# Side-chain swaps in a minibinder against KorC

The target is the transcriptional repressor protein KorC from Burkholderiaceae.

Target sequence: MSYHIEIRATCLRSAEDGWEQPSGAEIQEVIRRTGLPGRAVARYLGLSEYGGRQVRRWISEDAAIPYSAWALLCDRAGLGCIWRPAADQAGPDSLP

Starting binder sequence: PSEKEMLLEYKKDWKESLIDLKNILKKSKELYKKTGDEKYKKRAEDYKILVKAAKEDIERTENKIKEVEAQ

The two are predicted to dock like this:
Amino acid sequence: MSYHIEIRATCLRSAEDGWEQPSGAEIQEVIRRTGLPGRAVARYLGLSEYGGRQVRRWISEDAAIPYSAWALLCDRAGLGCIWRPAADQAGPDSLP
Amino acid sequence: PSEKEMLLEYKKDWKESLIDLKNILKKSKELYKKTGDEKYKKRAEDYKILVKAAKEDIERTENKIKEVEAQ
Repeated sequence: MSYHIEIRATCLRSAEDGWEQPSGAEIQEVIRRTGLPGRAVARYLGLSEYGGRQVRRWISEDAAIPYSAWALLCDRAGLGCIWRPAADQAGPDSLP
Repeated sequence: PSEKEMLLEYKKDWKESLIDLKNILKKSKELYKKTGDEKYKKRAEDYKILVKAAKEDIERTENKIKEVEAQ
């Protein structure tokens, strides 16, 4: 991977903590890091048979990605469990 | 699906994505020229990177398919 897009920290916040909508470029980069092609991404997210088209609409910025879908992609891509604020990640909920 | 079948699906998806990424890049350049808004310049820069990455991913996938076919 010689090239990549930086993922802004503001996209990696919990929904309660001022989460900013990722750009289409950030969505595409996170998907690339998951290693899943577009149809597999749709299946992973539990989307309908038309889910690959929905994913492409997020990347083109024709539709906003839902927070829950974004959070699942970030987790799979190795960016952590963004729905847990840093303070909560240090608490008991972060233990096995 | 076999490893080869998964790699072929990957290649197909990346080729489709490459077309979409190139169109977004083109539109971003046009919007920057028309509006002067720096967000479109940033978008064009990002999508240049993503186009290059997709081309490299396609090439790596093609090489992996050749390796699987040689087995």

All structures and binding effects here, however plausible, are computed predictions rather than measurements.

## Step 1: D20K, Y47T and E56L

The starting design is our baseline, and three of its residues change together. D20 forms a salt bridge with target R56, Y47 hydrogen-bonds to the backbone of target A25 and I59, and E56 rests against target Y3.

The predicted verdict on this variant is an impaired binder, so the baseline stays. The variant cannot be placed reliably on KorC. Putting lysine near an arginine and removing an aromatic ring could both be costly, but their effects cannot be separated.

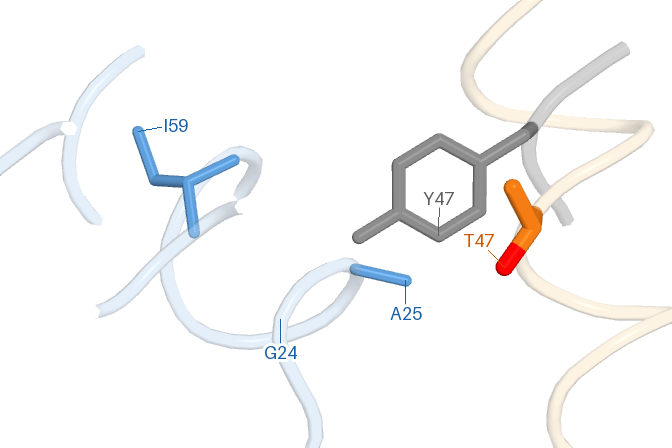
Binder swap Y47T beside target G24, A25 and I59, with the old side chain gray, the new one orange and the target's residues blue. The close-ups each come from a single predicted structure, whose polar contacts are dashed; a bond that most other predictions lack is treated as absent in the text.

## Step 2: Y10V

Y10, in the binder's first helix, lies across target G35, L36 and P37 and hydrogen-bonds to the G35 backbone.

With Y10V, predicted binding comes out weaker than for the baseline. No dependable bound structure emerges. Valine is probably too short to cover this target loop, and its side chain cannot form the hydrogen bond.

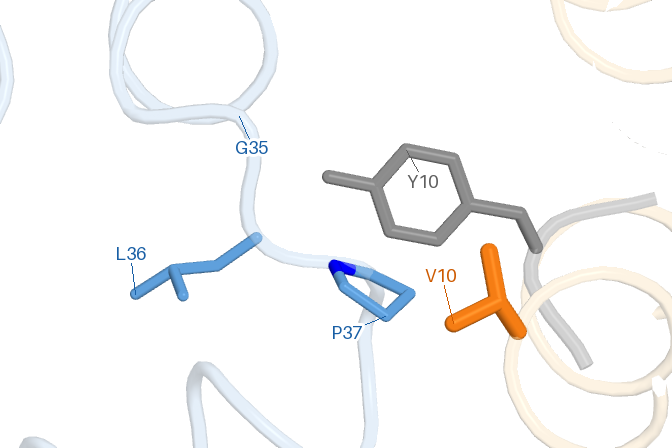
Binder swap Y10V beside target G35, L36 and P37.

## Step 3: E16R, I49Y and D57P

I49, in the binder's second helix, sits against target Y3, H4 and I5. Binder E16 only grazes target R56, as binder D57 does target R32.

The model says these swaps weaken the interface, and it leaves the new contacts uncertain. Proline tends to disrupt helices and tyrosine may crowd the space that isoleucine fills, though neither is tested alone.

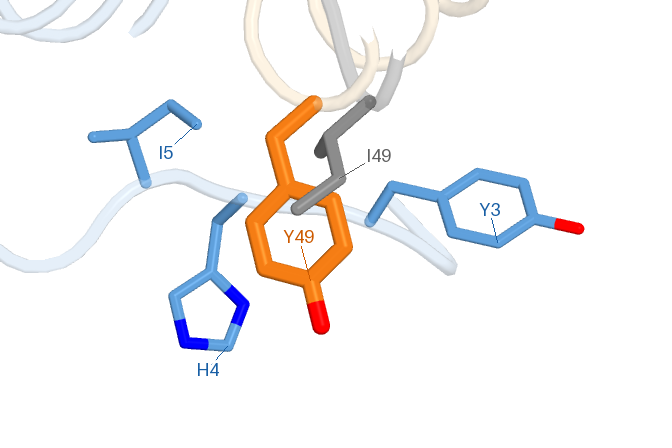
Binder swap I49Y beside target Y3, H4 and I5, with the variant overlaid on the earlier design's pose.

## Step 4: Y47F

This swap removes only the hydroxyl of binder Y47, the second-helix residue that touches target A25 and hydrogen-bonds to the backbone of target A25 and I59.

Against the baseline, Y47F likely wins on binding, and it is carried forward. The ring now lies against target G24, A25 and I59 without those hydrogen bonds. A buried hydroxyl must give up its bonds to water, and the bonds it makes here may not repay that cost.

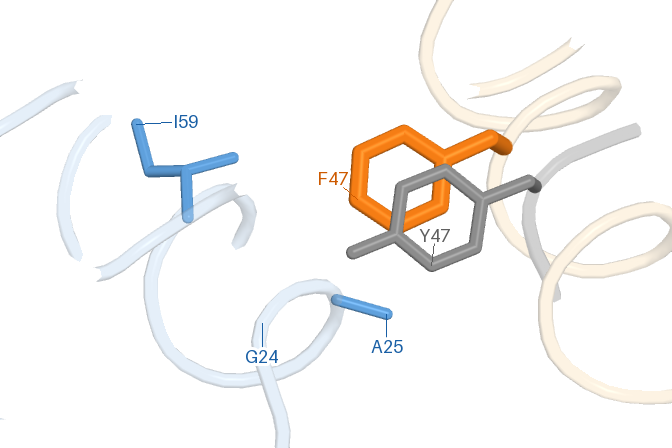
Binder swap Y47F beside target G24, A25 and I59.

## Step 5: D46L

The neighboring binder residue, D46, contacts target I5 and A25. Leucine replaces its charged group with hydrocarbon.

As for D46L, the variant is predicted to bind much more loosely, with no trustworthy placement on KorC. The contacts do not explain this, since both partners are nonpolar. Aspartate's smaller size or its polarity may matter.

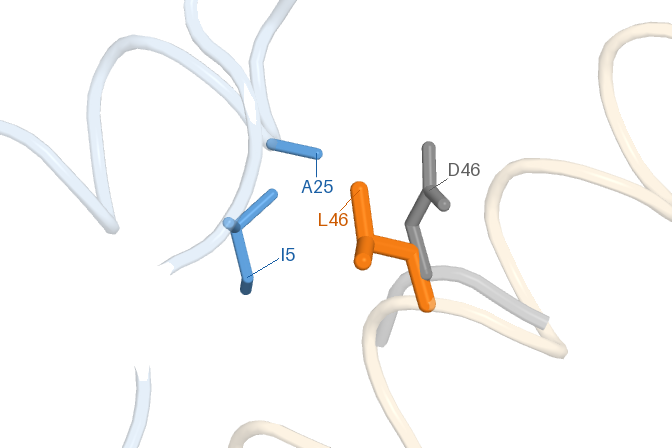
Binder swap D46L beside target I5 and A25.

## Step 6: D13M

In the binder's first helix, D13 touches target P37 and forms a salt bridge with target R39.

The computed verdict on D13M is an equivalent binder, and the baseline keeps aspartate. Methionine lies along both P37 and R39, so its flexible nonpolar chain may make up for the lost charge pair.

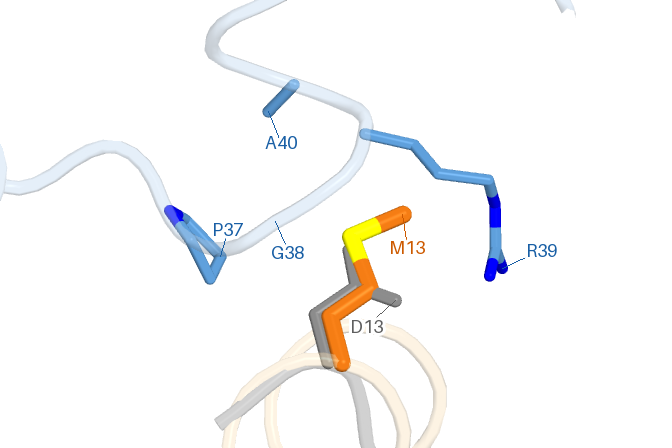
Binder swap D13M beside target P37, G38, R39 and A40.

## Step 7: D13S, W14S and L50I

Binder D13 engages target P37 and R39, while binder W14 covers target R32 and P37. On the other helix, L50 meets target I5, A25, Q28 and E29.

With these swaps, modelled binding comes out far weaker than for the baseline, and the bound arrangement is unresolved. Losing tryptophan's broad surface is a plausible cause, but either of the other swaps could contribute.

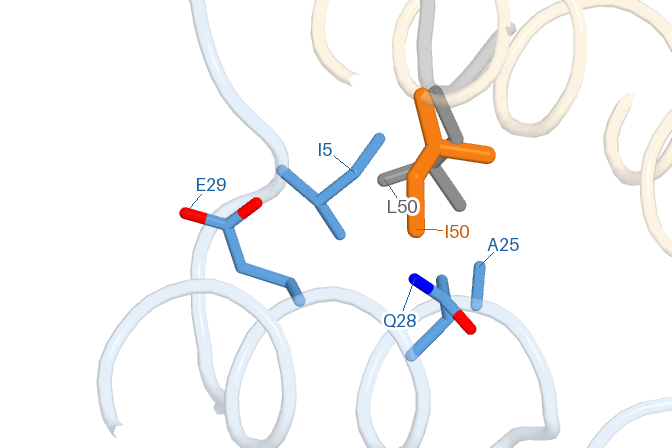
Binder swap L50I beside target I5, A25, Q28 and E29, with the variant overlaid on the earlier design's pose.

## Step 8: E9I, L21F and R43K

Binder E9 forms a salt bridge with target R39, and binder R43 forms one with target E61. Binder L21 leans on target Q28.

The model says this combination greatly weakens the interface, and it offers no reliable complex. Isoleucine removes a charge, phenylalanine adds bulk, and lysine keeps arginine's charge with different hydrogen-bonding geometry. Any of these could be responsible.

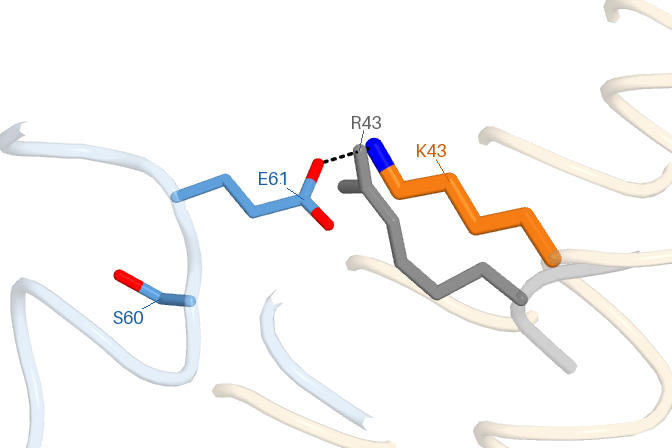
Binder swap R43K beside target S60 and E61.

## Step 9: K52L

K52 sits in the binder's second helix and makes no lasting contact with KorC in the current baseline.

Against that baseline, K52L likely wins on binding by a wide margin, and it joins Y47F. Leucine settles against target Y3. Binder A53 now touches Y3 too, and binder E56 hydrogen-bonds to the backbone of target S2. A nonpolar side chain probably suits the tyrosine ring better than a mobile, charged one, and may help steady the target's N-terminal loop.

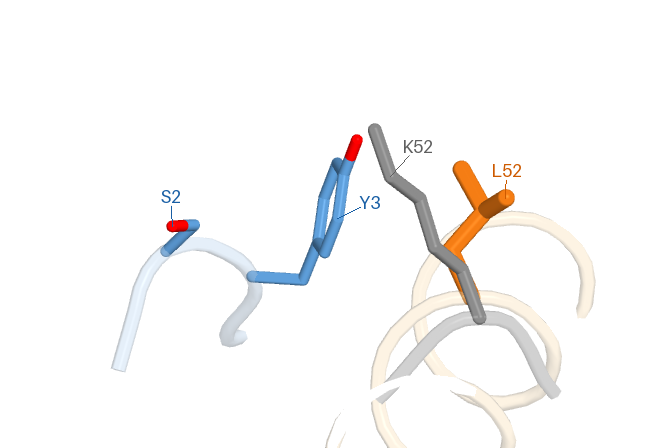
Binder swap K52L beside target S2 and Y3.

## Step 10: F47Y, I49K and L50G

These swaps all fall in the binder's second helix. F47 contacts target G24, A25 and I59; I49 contacts target Y3, H4 and I5; and L50 contacts target A25, Q28 and E29.

This variant is expected to bind the target far more loosely. Y47 hydrogen-bonds to the backbone of target I59, K49 loses target H4, and G50 offers only a backbone hydrogen bond to target Q28. Binder I24 also loses target I59. Thinner packing and glycine's tendency to destabilize helices may both contribute.

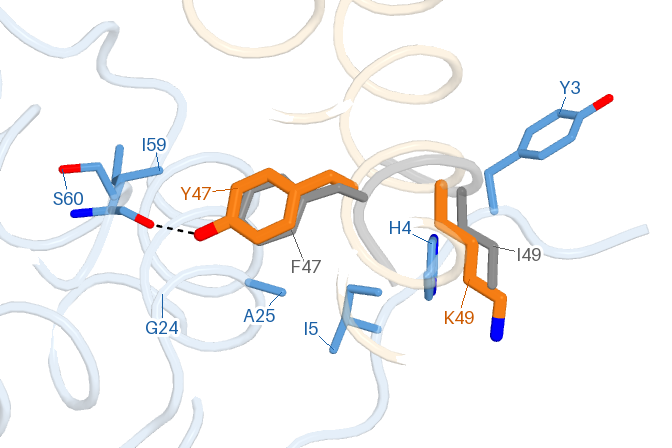
Binder swaps F47Y and I49K beside target Y3, H4, I5, G24, A25, I59 and S60.

## Step 11: R60F

R60, farther along the binder's second helix, only brushes target M1.

The predicted verdict on R60F is an equivalent binder, so arginine stays. Phenylalanine finds no stable partner, although binder E56 now touches target M1 and binder D57 forms a salt bridge with target R32. Position 60 seems too peripheral to matter much.

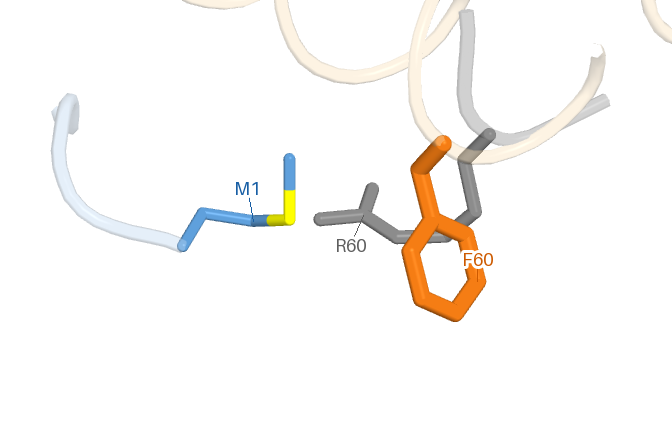
Binder swap R60F beside target M1.

## Step 12: F47Y

This swap alone restores the hydroxyl to binder F47, whose ring rests on target G24, A25 and I59.

With F47Y, computed binding comes out weaker than for the baseline. Tyrosine touches the same residues and hydrogen-bonds to the backbone of each. The result agrees with step 4 and suggests that extra hydrogen bonds need not offset the cost of burying a polar group.

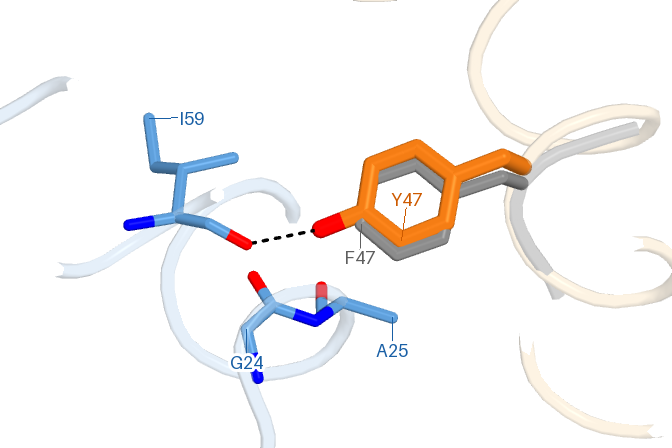
Binder swap F47Y beside target G24, A25 and I59.

## Step 13: I24V, R43N and F47L

Each swap shrinks a binder side chain. I24 touches target I59 and S60, binder R43 pairs with target E61, and F47 spans target G24, A25 and I59.

The model says the set weakens the interface severely. V24 keeps its partners, while N43 trades the salt bridge for hydrogen bonds to target S23, E61 and the A25 backbone. L47 reaches only target A25, and binder Y10 loses target P37. These losses probably outweigh the gains, which include a salt bridge from binder K27 to target D62, but no single swap can be blamed.

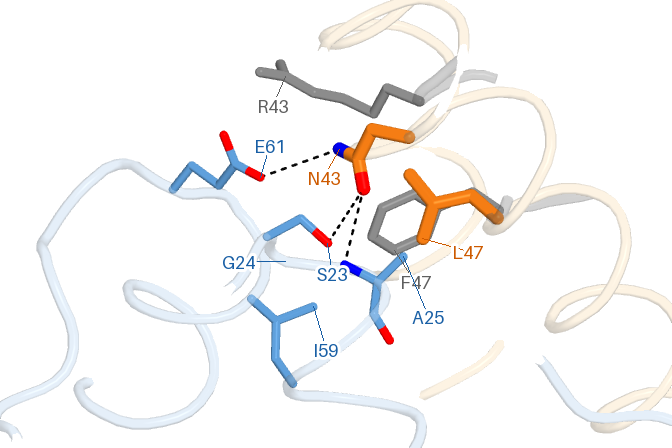
Binder swaps R43N and F47L beside target S23, G24, A25, I59 and E61.

## Step 14: D13I

In this baseline, binder D13 touches target P37 and hydrogen-bonds to the backbone of target G38.

Against the baseline, D13I likely loses on binding. Isoleucine keeps only P37, and new contacts elsewhere with target Y3 and R32 do not compensate. Because methionine ties in step 6, lost charge alone is an unlikely explanation. Isoleucine branches close to the backbone and may be less able to adapt to this surface.

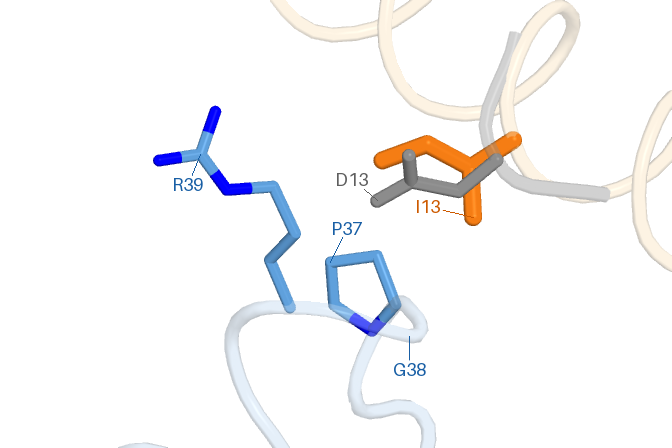
Binder swap D13I beside target P37, G38 and R39.

## Step 15: E16D, A54T and D57M

Binder E16 and A54 have no persistent partner on KorC, and binder D57 makes only glancing contact with target M1 and R32.

With this trio, the binder is predicted to hold the target more tightly, and it becomes the baseline. M57 lies against target R32, T54 skims target Q28, and D16 remains unengaged. Elsewhere, binder Y10 gains target A40, and binder E9 touches target R39 and forms a salt bridge with target R43. Binder E56 loses its bond to target S2. Methionine packing along the arginine is a plausible benefit, but the credit belongs to the swaps as a group.

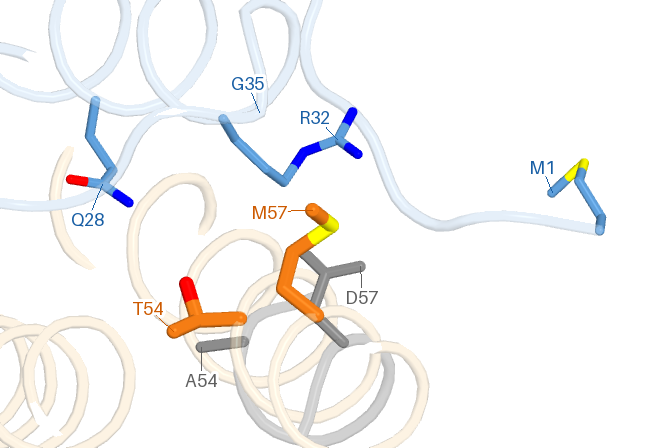
Binder swaps D57M and A54T beside target M1, Q28, R32 and G35.

## Step 16: Y10L

Binder Y10 now rests on target P37 and A40. Leucine offers nonpolar surface without a ring.

The modelled verdict on Y10L is a greatly impaired binder. Leucine retains only P37, binder E9 loses target R39 and R43, and binder D13 loses its packing against target G38. Together with step 2, this suggests that tyrosine's reach and shape help seat this stretch of the first helix.

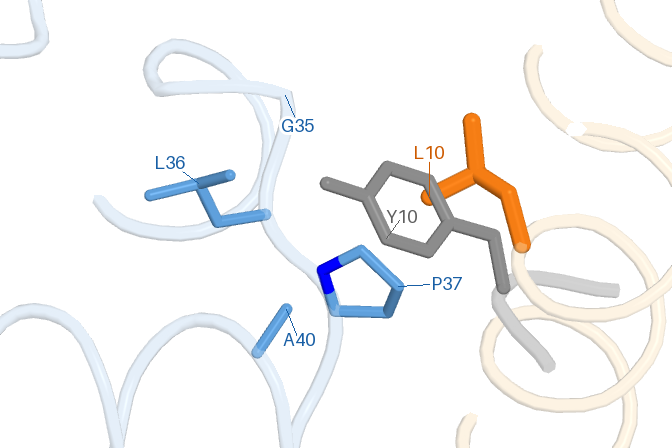
Binder swap Y10L beside target G35, L36, P37 and A40.

## Step 17: L50N

Binder L50 contacts target I5, A25, Q28 and E29. Asparagine is similarly branched but polar.

With L50N, predicted binding comes out about equal to the baseline, which keeps leucine. N50 touches target A25 and Q28 and hydrogen-bonds to the A25 backbone, while binder T54 gains a hydrogen bond to target Q28. On this partly polar patch, those bonds appear to balance the lost packing.

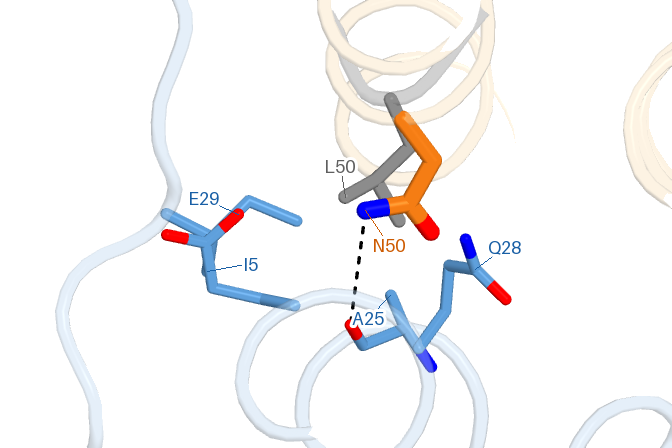
Binder swap L50N beside target I5, A25, Q28 and E29.

## The best design and what KorC favors

The best design is the variant from step 15, carrying E16D, Y47F, K52L, A54T and D57M. It is predicted to bind far better than the start, and its interface is modelled with confidence.

Final binder sequence: PSEKEMLLEYKKDWKDSLIDLKNILKKSKELYKKTGDEKYKKRAEDFKILVLATKEMIERTENKIKEVEAQ

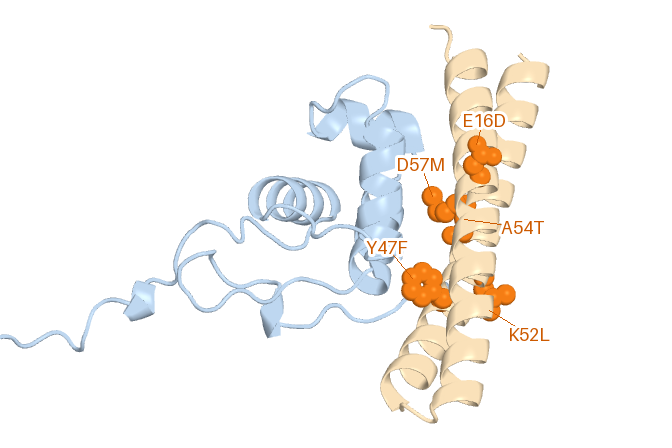
The whole final complex, with the target pale blue, the binder pale orange and the side chains that differ from the start as orange spheres.

On the binder's second helix, the predictions favor phenylalanine at 47 against target G24, A25 and I59, leucine at 52 against target Y3, and aspartate over leucine at 46. Position 50 accepts leucine or asparagine, and position 60 accepts arginine or phenylalanine. Methionine at 57, against target R32, is favored in combination with D16 and T54.

On the first helix, they favor tyrosine at 10 against target P37 and A40, with aspartate or flexible methionine at 13. The best design also keeps binder W14, L21, I24 and I49 for packing, and binder D20 and R43 for salt bridges to target R56 and E61. Support for these is less direct, because they change only alongside other swaps.

The predictions argue against a hydroxyl on the binder's ring at 47, smaller aliphatic residues at 10, leucine at 46 and isoleucine at 13. More tentatively, they disfavor proline or glycine within the second helix. Overall, they favor nonpolar packing at selected sites, with the surrounding charge pairs kept in place.